Side-chain replacements in a nanobody against a recombinase family protein

The target, from a Planctomycetaceae bacterium, had the sequence MNHKQPIRPAIYVRASSKGPVGTGAIASQVDALRARIRQDDLVLEGSFCFIDEGASGISSHRPALDRLRDQVAMGAVDRIYVHSPDRLAWNRDDYVLIIDDFQHFGIEIIFIDQALKGGPVEKPL

The starting nanobody had the sequence QVQLQESGGGLVQAGGSLRLSCAASGRSFSIYIMGWYRQAPGKERELVATIISDDFTEYADSVRGRFTIARDNAKNTVYLQMNSLNPEDTAVYYCNALLLSIRPGEQFDYWGQGTQVTVSS

Predicted starting complex, target first:
Amino acid sequence: MNHKQPIRPAIYVRASSKGPVGTGAIASQVDALRARIRQDDLVLEGSFCFIDEGASGISSHRPALDRLRDQVAMGAVDRIYVHSPDRLAWNRDDYVLIIDDFQHFGIEIIFIDQALKGGPVEKPL
Amino acid sequence: QVQLQESGGGLVQAGGSLRLSCAASGRSFSIYIMGWYRQAPGKERELVATIISDDFTEYADSVRGRFTIARDNAKNTVYLQMNSLNPEDTAVYYCNALLLSIRPGEQFDYWGQGTQVTVSS
Repeated sequence: MNHKQPIRPAIYVRASSKGPVGTGAIASQVDALRARIRQDDLVLEGSFCFIDEGASGISSHRPALDRLRDQVAMGAVDRIYVHSPDRLAWNRDDYVLIIDDFQHFGIEIIFIDQALKGGPVEKPL
Repeated sequence: QVQLQESGGGLVQAGGSLRLSCAASGRSFSIYIMGWYRQAPGKERELVATIISDDFTEYADSVRGRFTIARDNAKNTVYLQMNSLNPEDTAVYYCNALLLSIRPGEQFDYWGQGTQVTVSS
């Protein structure tokens, strides 16, 4: 991979139709993720905004995550911004599998959920 | 860097309850996968419970229905409520914080020093 290329970010957003955080939670997540990308001096292309709406307590299909995985496998993404780990996975085993898959392709993953006083806190210090 | 300190262990009679706490220091507590593990003398460390968020928890079969894991991100603390304890629950209980994939090949896997739980018959 040519290391002189600009970092190409993507965002992944998921909202459940259960509980009080329906459609508004999606907009809030997108706004926070876009703000963090701007803080990192990067530009997010609109086609690299991956959103899964709705959820089921019985099963969940995540077509936007699947499309994001396809773009990662094609080498189109360098960094994925996500609000928190529970947007990616519902249990530890799935978390490990999903992260391992992205790491295989050299993807950096940034979780932006943080204490109110924190800056970019997901970077190792 | 995250440092973890467990508390709340002790001696309890069978059928009793204890609540363990794990206080985390450092930044980014809310993005760690938190867990409780235990190790009895002469046995391997085993998973007890994990939590990604309050809605996403997992439990070992041996504790399901008796133990509850919860986290309070505002206080940087994870808890293990242990009910209906029996002598087989006697072990040192360890808090774990896991964060994968800030950068490819980077992993953050932190452990506390442990707290002893002893259940008498």

The site centered on target residues P85 to I99, a stretch of helix and loop. Binder CDR1 lay against P85 and F111, CDR2 against D86, W90 and N91, and CDR3 against Y95, V96 and I99. Numbering is sequential along each chain, not an antibody scheme. All structures and binding effects were computed, and none was tested experimentally. Each variant was built on the best design so far, called the reference.

The first variant combined E58D in CDR2, where the glutamate rested on target N91, with P104V and F108V at CDR3 positions lacking stable contacts. Its predicted effect was to reduce binding. No reliable pose emerged, leaving the cause unclear.

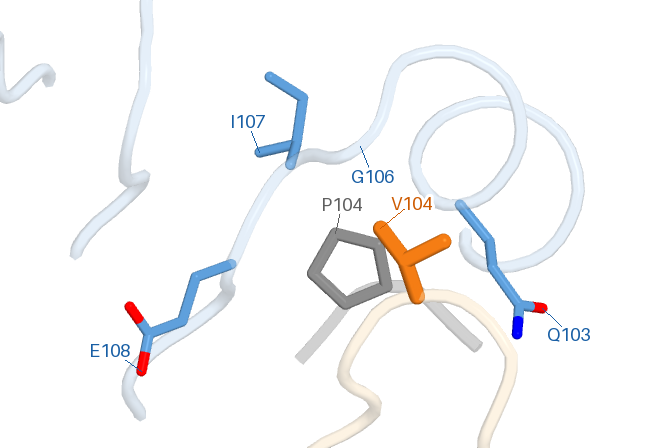
P104V near target Q103, G106, I107 and E108, with the old side chain gray, the new one orange and target residues blue. The close-ups each come from a single predicted structure, whose polar contacts are dashed; the text goes by what most predictions agree on, which may be fewer bonds.

E58D was next combined with S30T and Q107R. Binder S30 had hydrogen-bonded to target D113, while Q107 had no lasting partner. In the model this looked like an improvement, and all three were retained. T30 and D58 only grazed their former partners, and R107 approached the like-charged target R92. A new salt bridge from binder R27 to target E122 may have outweighed these costs.

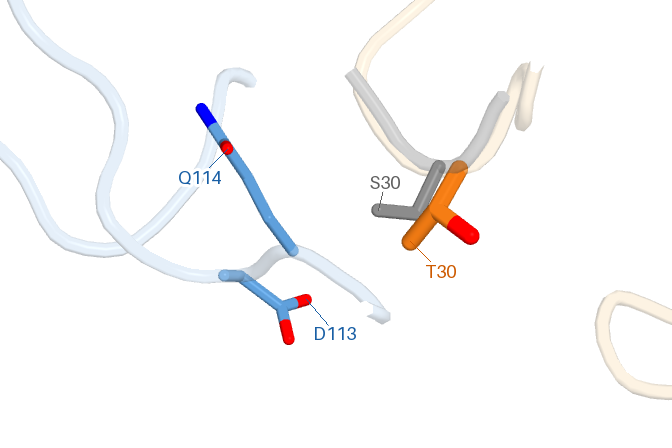
S30T beside target D113 and Q114.

Y32S and F56Y altered two aromatic residues, one hydrogen-bonded to target E122 and the other lying against D86 and W90. The pair greatly worsened predicted binding. Without a dependable pose, neither could be singled out.

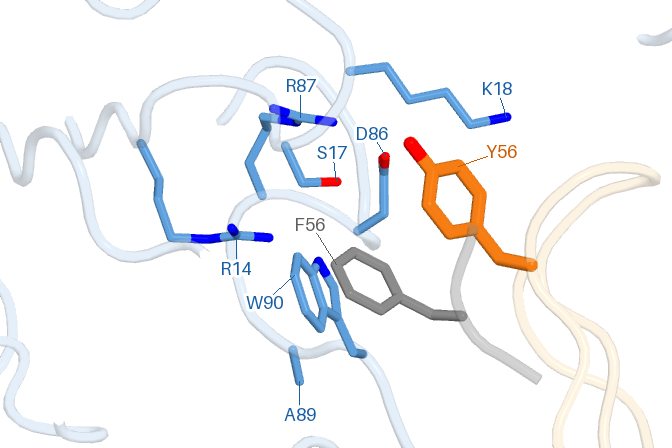
F56Y among target K18, D86, A89 and W90.

D55E lengthened a CDR2 residue salt-bridged to target K18, while F56G removed the neighboring ring. Predicted binding was essentially unchanged, and the reference stood. E55 hydrogen-bonded to target S17, binder D54 took over the salt bridge, and I52 gained target Y95, perhaps compensating for the lost ring.

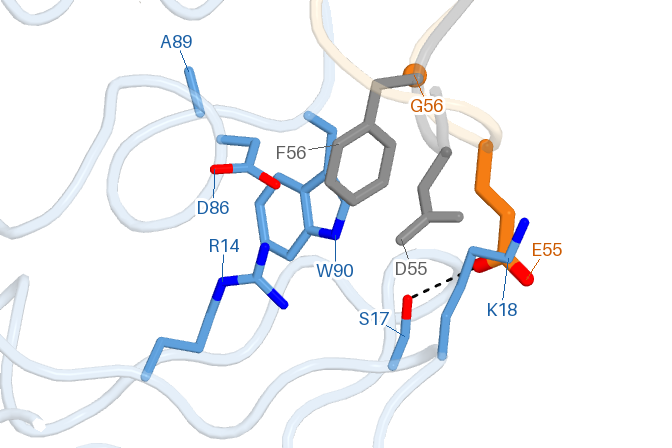
D55E and F56G near target S17, K18, D86 and W90.

I33F, F56H and P104L changed residues that touched target R92 and Y95, D86 and W90, and G106 and I107, respectively. Computationally, this was a step down. F33 additionally reached W90 and N91, but the pose shifted and binder R27 lost its salt bridge. The larger ring may have displaced the nanobody.

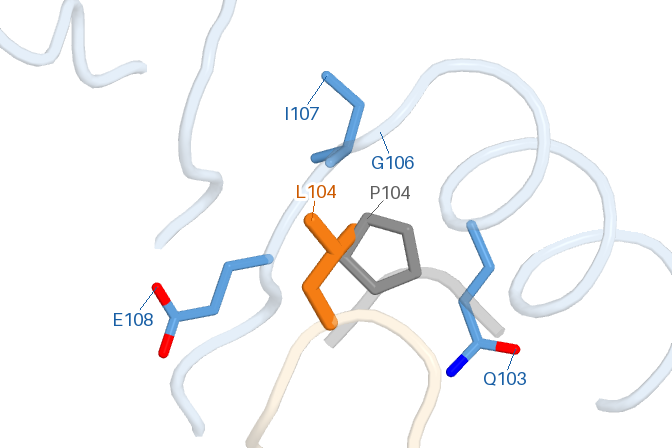
P104L beside target G106 and I107.

Three CDR1 replacements followed, R27Q, S28Y and I31L. R27 had paired with target E122, S28 brushed A115, and I31 rested on P85, F111 and Q114. Expected binding declined, and the pose was uncertain. Removing the charge or reshaping the hydrophobic contact could have contributed.

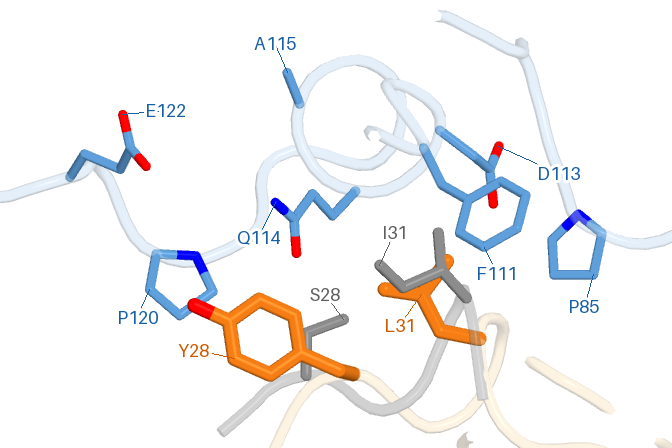
I31L and S28Y near target P85, F111, Q114 and A115.

D54E and D55E extended two acidic residues, the first grazing target K18 and the second salt-bridged to it. The predicted effect was negligible, so neither was kept. E54 had no stable partner, while E55 traded the salt bridge for a hydrogen bond to target S16, apparently an even exchange.

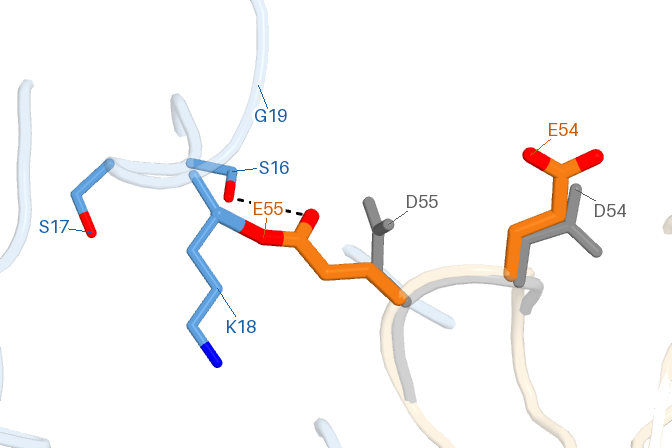
D55E and D54E beside target S16, S17 and K18.

Y32F removed the hydroxyl from the tyrosine bonded to target E122, D55Y replaced the partner of K18, and S101R altered a residue whose backbone paired with that of I109. The modeled result was weaker binding. F32 lost steady contact, Y55 lay on target G19, and R101 made only glancing contacts. Giving up several polar interactions together was a plausible cause.

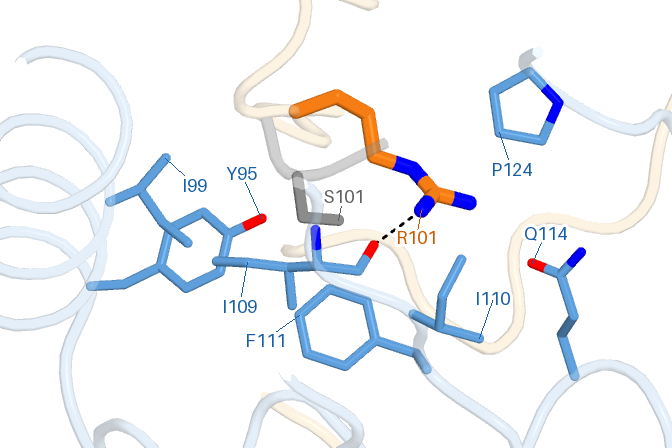
S101R near target I109, Q114 and P124.

Y32P was then paired with F56G, altering the residues that met target E122 and the D86/W90 surface. Predicted binding improved, and both entered the reference. In a shifted pose, P32 packed on target P85, binder F29 on E122 and I52 on Y95, while S53 hydrogen-bonded to the D86 backbone. Binder Y37 and T50 withdrew from target R92. Shedding two bulky rings may have let the loops settle differently.

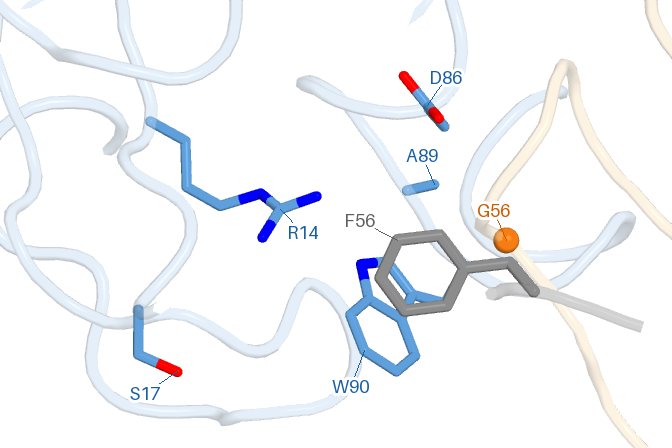
F56G near target D86, A89 and W90.

T30N, G56D and P104N affected a backbone hydrogen bond to target Q114, light contact with D86 and W90, and packing on Q103, respectively. Computed binding fell sharply, with no credible pose. An aspartate close to target D86 might have been repelled, although its effect was not isolated.

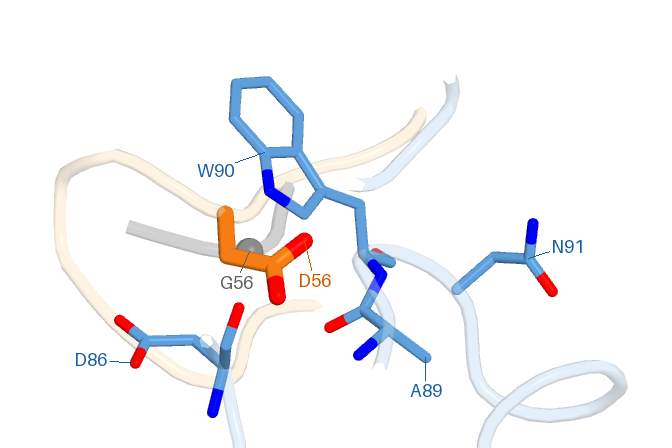
G56D near target D86 and W90, with the variant laid onto the earlier design's pose.

I52L came with P104Q and R107L. Binder I52 had spanned target P85, D86, A89, W90, N91 and Y95, P104 rested on Q103, and R107 now formed a salt bridge with D100. The model indicated a large deterioration. The pose moved, L52 kept only D86 and W90, and L107 lay on Y95 and V96. Leucine's different branching and the missing salt bridge were both possible causes.

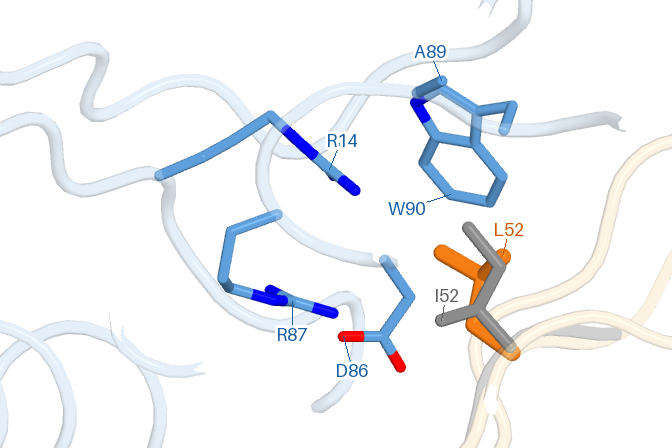
I52L near target D86, A89 and W90, with the old binder laid onto the new pose.

D54W and G56L enlarged CDR2 residues lightly touching target D86 and, respectively, K117 and W90, while N96S shortened a hydrogen-bond partner of R92. Together they were expected to weaken binding severely. No pose was well defined, so crowding around D86 remained a conjecture.

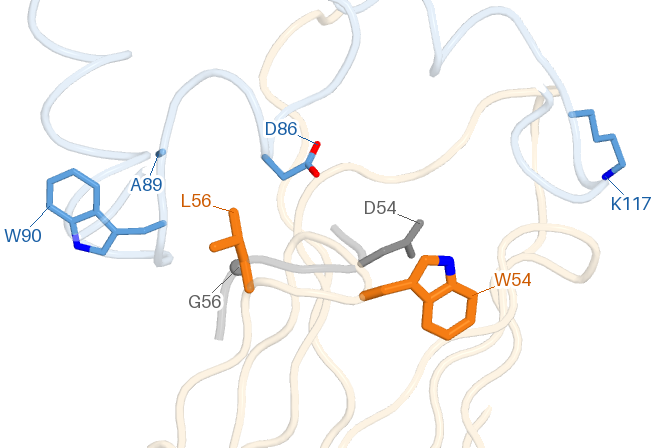
G56L and D54W near target D86, W90 and K117.

F29T, I33Q and S101Y replaced residues that packed on target E122 and P124, packed on Y95, and made a backbone hydrogen bond to Q103, respectively. Their predicted effect was a steep loss of binding. The pose was unresolved, but making two hydrophobic CDR1 residues polar may have been costly.

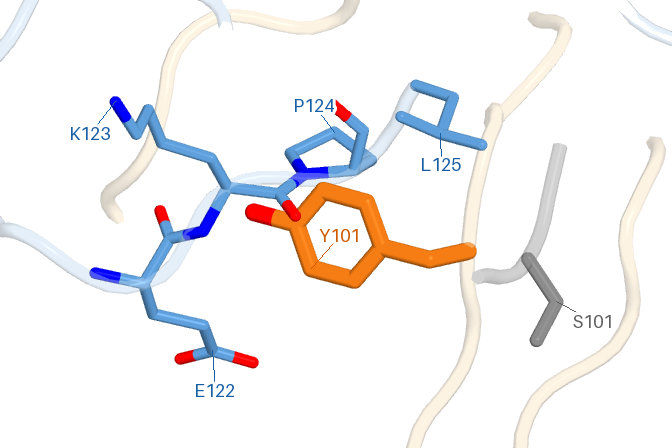
S101Y near target E122 to L125, with the variant laid onto the earlier design's pose.

T50W, S53M and R103N were tested together. T50 had grazed target R92, S53 hydrogen-bonded to the D86 backbone, and R103 brushed Q103. This looked much poorer in the model. W50 packed on target N91 and R92, and M53 on P85, D86 and L116, but binder N96 lost its bond to R92. The added bulk apparently could not substitute for precise polar contacts.

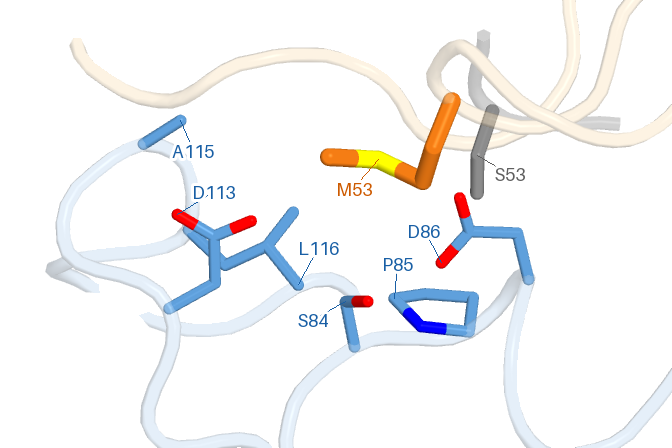
S53M among target P85, D86 and L116.

L98F and D109K changed two CDR3 partners of target R92, one packed against it and the other salt-bridged. Predicted binding worsened greatly, and no convincing pose remained. Lysine could have repelled the arginine, or phenylalanine crowded it.

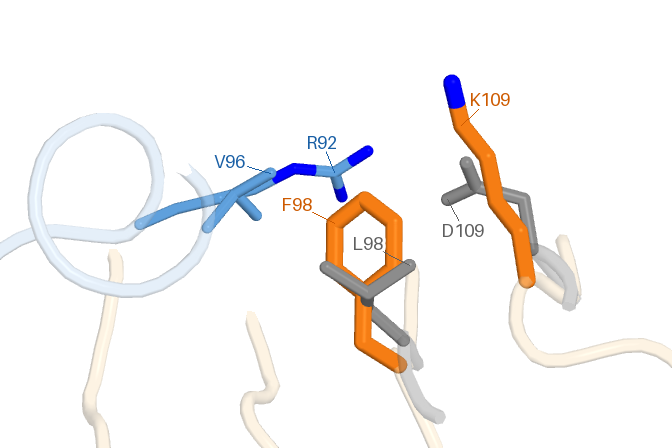
L98F and D109K near target R92 and V96, with the variant laid onto the earlier design's pose.

D55E was combined with L100I and I102V. Binder D55 now contacted target D86 and R87, L100 covered Y95, V96, I99 and L125, and I102 rested on L125. The predicted effect was stronger binding, and all three were adopted. E55 kept the R87 salt bridge, hydrogen-bonded to S16 and packed on K18 and W90, while binder D58 gained a hydrogen bond to N91. I100 retained only Y95 and L125, and V102 made light contact. Glutamate's reach may have helped in this pose, although earlier variants containing it were neutral.

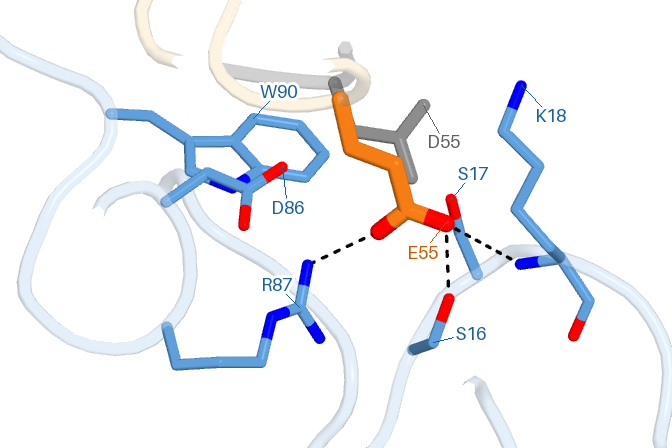
D55E among target S16, K18, D86, R87 and W90.

R103N and D109S removed charges from residues that grazed target Q103 and paired with R92. In the model this made little difference, and the reference stood. N103 still brushed Q103 and S109 had no steady partner, suggesting that the salt bridge was dispensable.

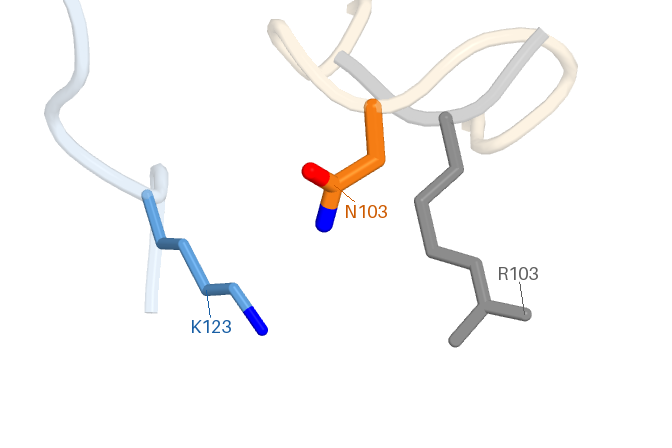
R103N near target K123.

S28D, I33P and G56K replaced residues that brushed target P120, packed on R92 and Y95, and grazed D86 and W90, respectively. Expected binding dropped substantially, without a trustworthy pose. Proline may have distorted CDR1, or lysine fitted poorly near target R87.

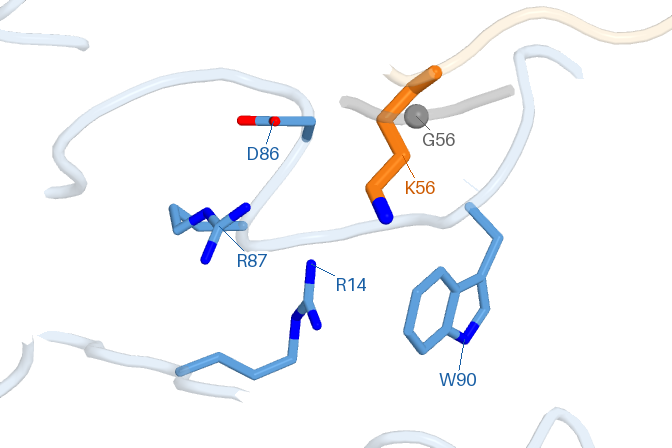
G56K near target R14, D86, R87 and W90.

The best design carried S30T, Y32P, D55E, F56G, E58D, L100I, I102V and Q107R. It had a confidently modeled interface and was predicted to bind far better than the starting nanobody. Its sequence was QVQLQESGGGLVQAGGSLRLSCAASGRSFTIPIMGWYRQAPGKERELVATIISDEGTDYADSVRGRFTIARDNAKNTVYLQMNSLNPEDTAVYYCNALLISVRPGERFDYWGQGTQVTVSS

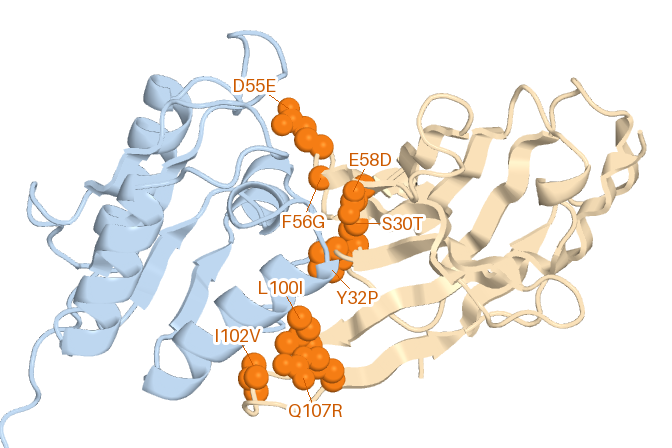
The final complex, with the target pale blue, the binder pale orange and side chains differing from the start as orange spheres.

Overall, the predictions favored compact hydrophobic side chains against target P85, W90 and Y95, supplied by binder P32, I33, I52 and I100. Around these, they favored a small hydrogen-bonding residue at binder position 53 for the D86 backbone, acids at 54 and 55 for target K117 and R87, and arginine at 107 for target D100. Target R92 was held by binder N96, L98 and D109, although the last could apparently become neutral.

The predictions disfavored replacing I33 or I52, adding bulk at binder positions 50, 53 and 56 in the final pose, and placing a positive charge at 109. Because every variant combined replacements, these preferences remained inferences about individual positions.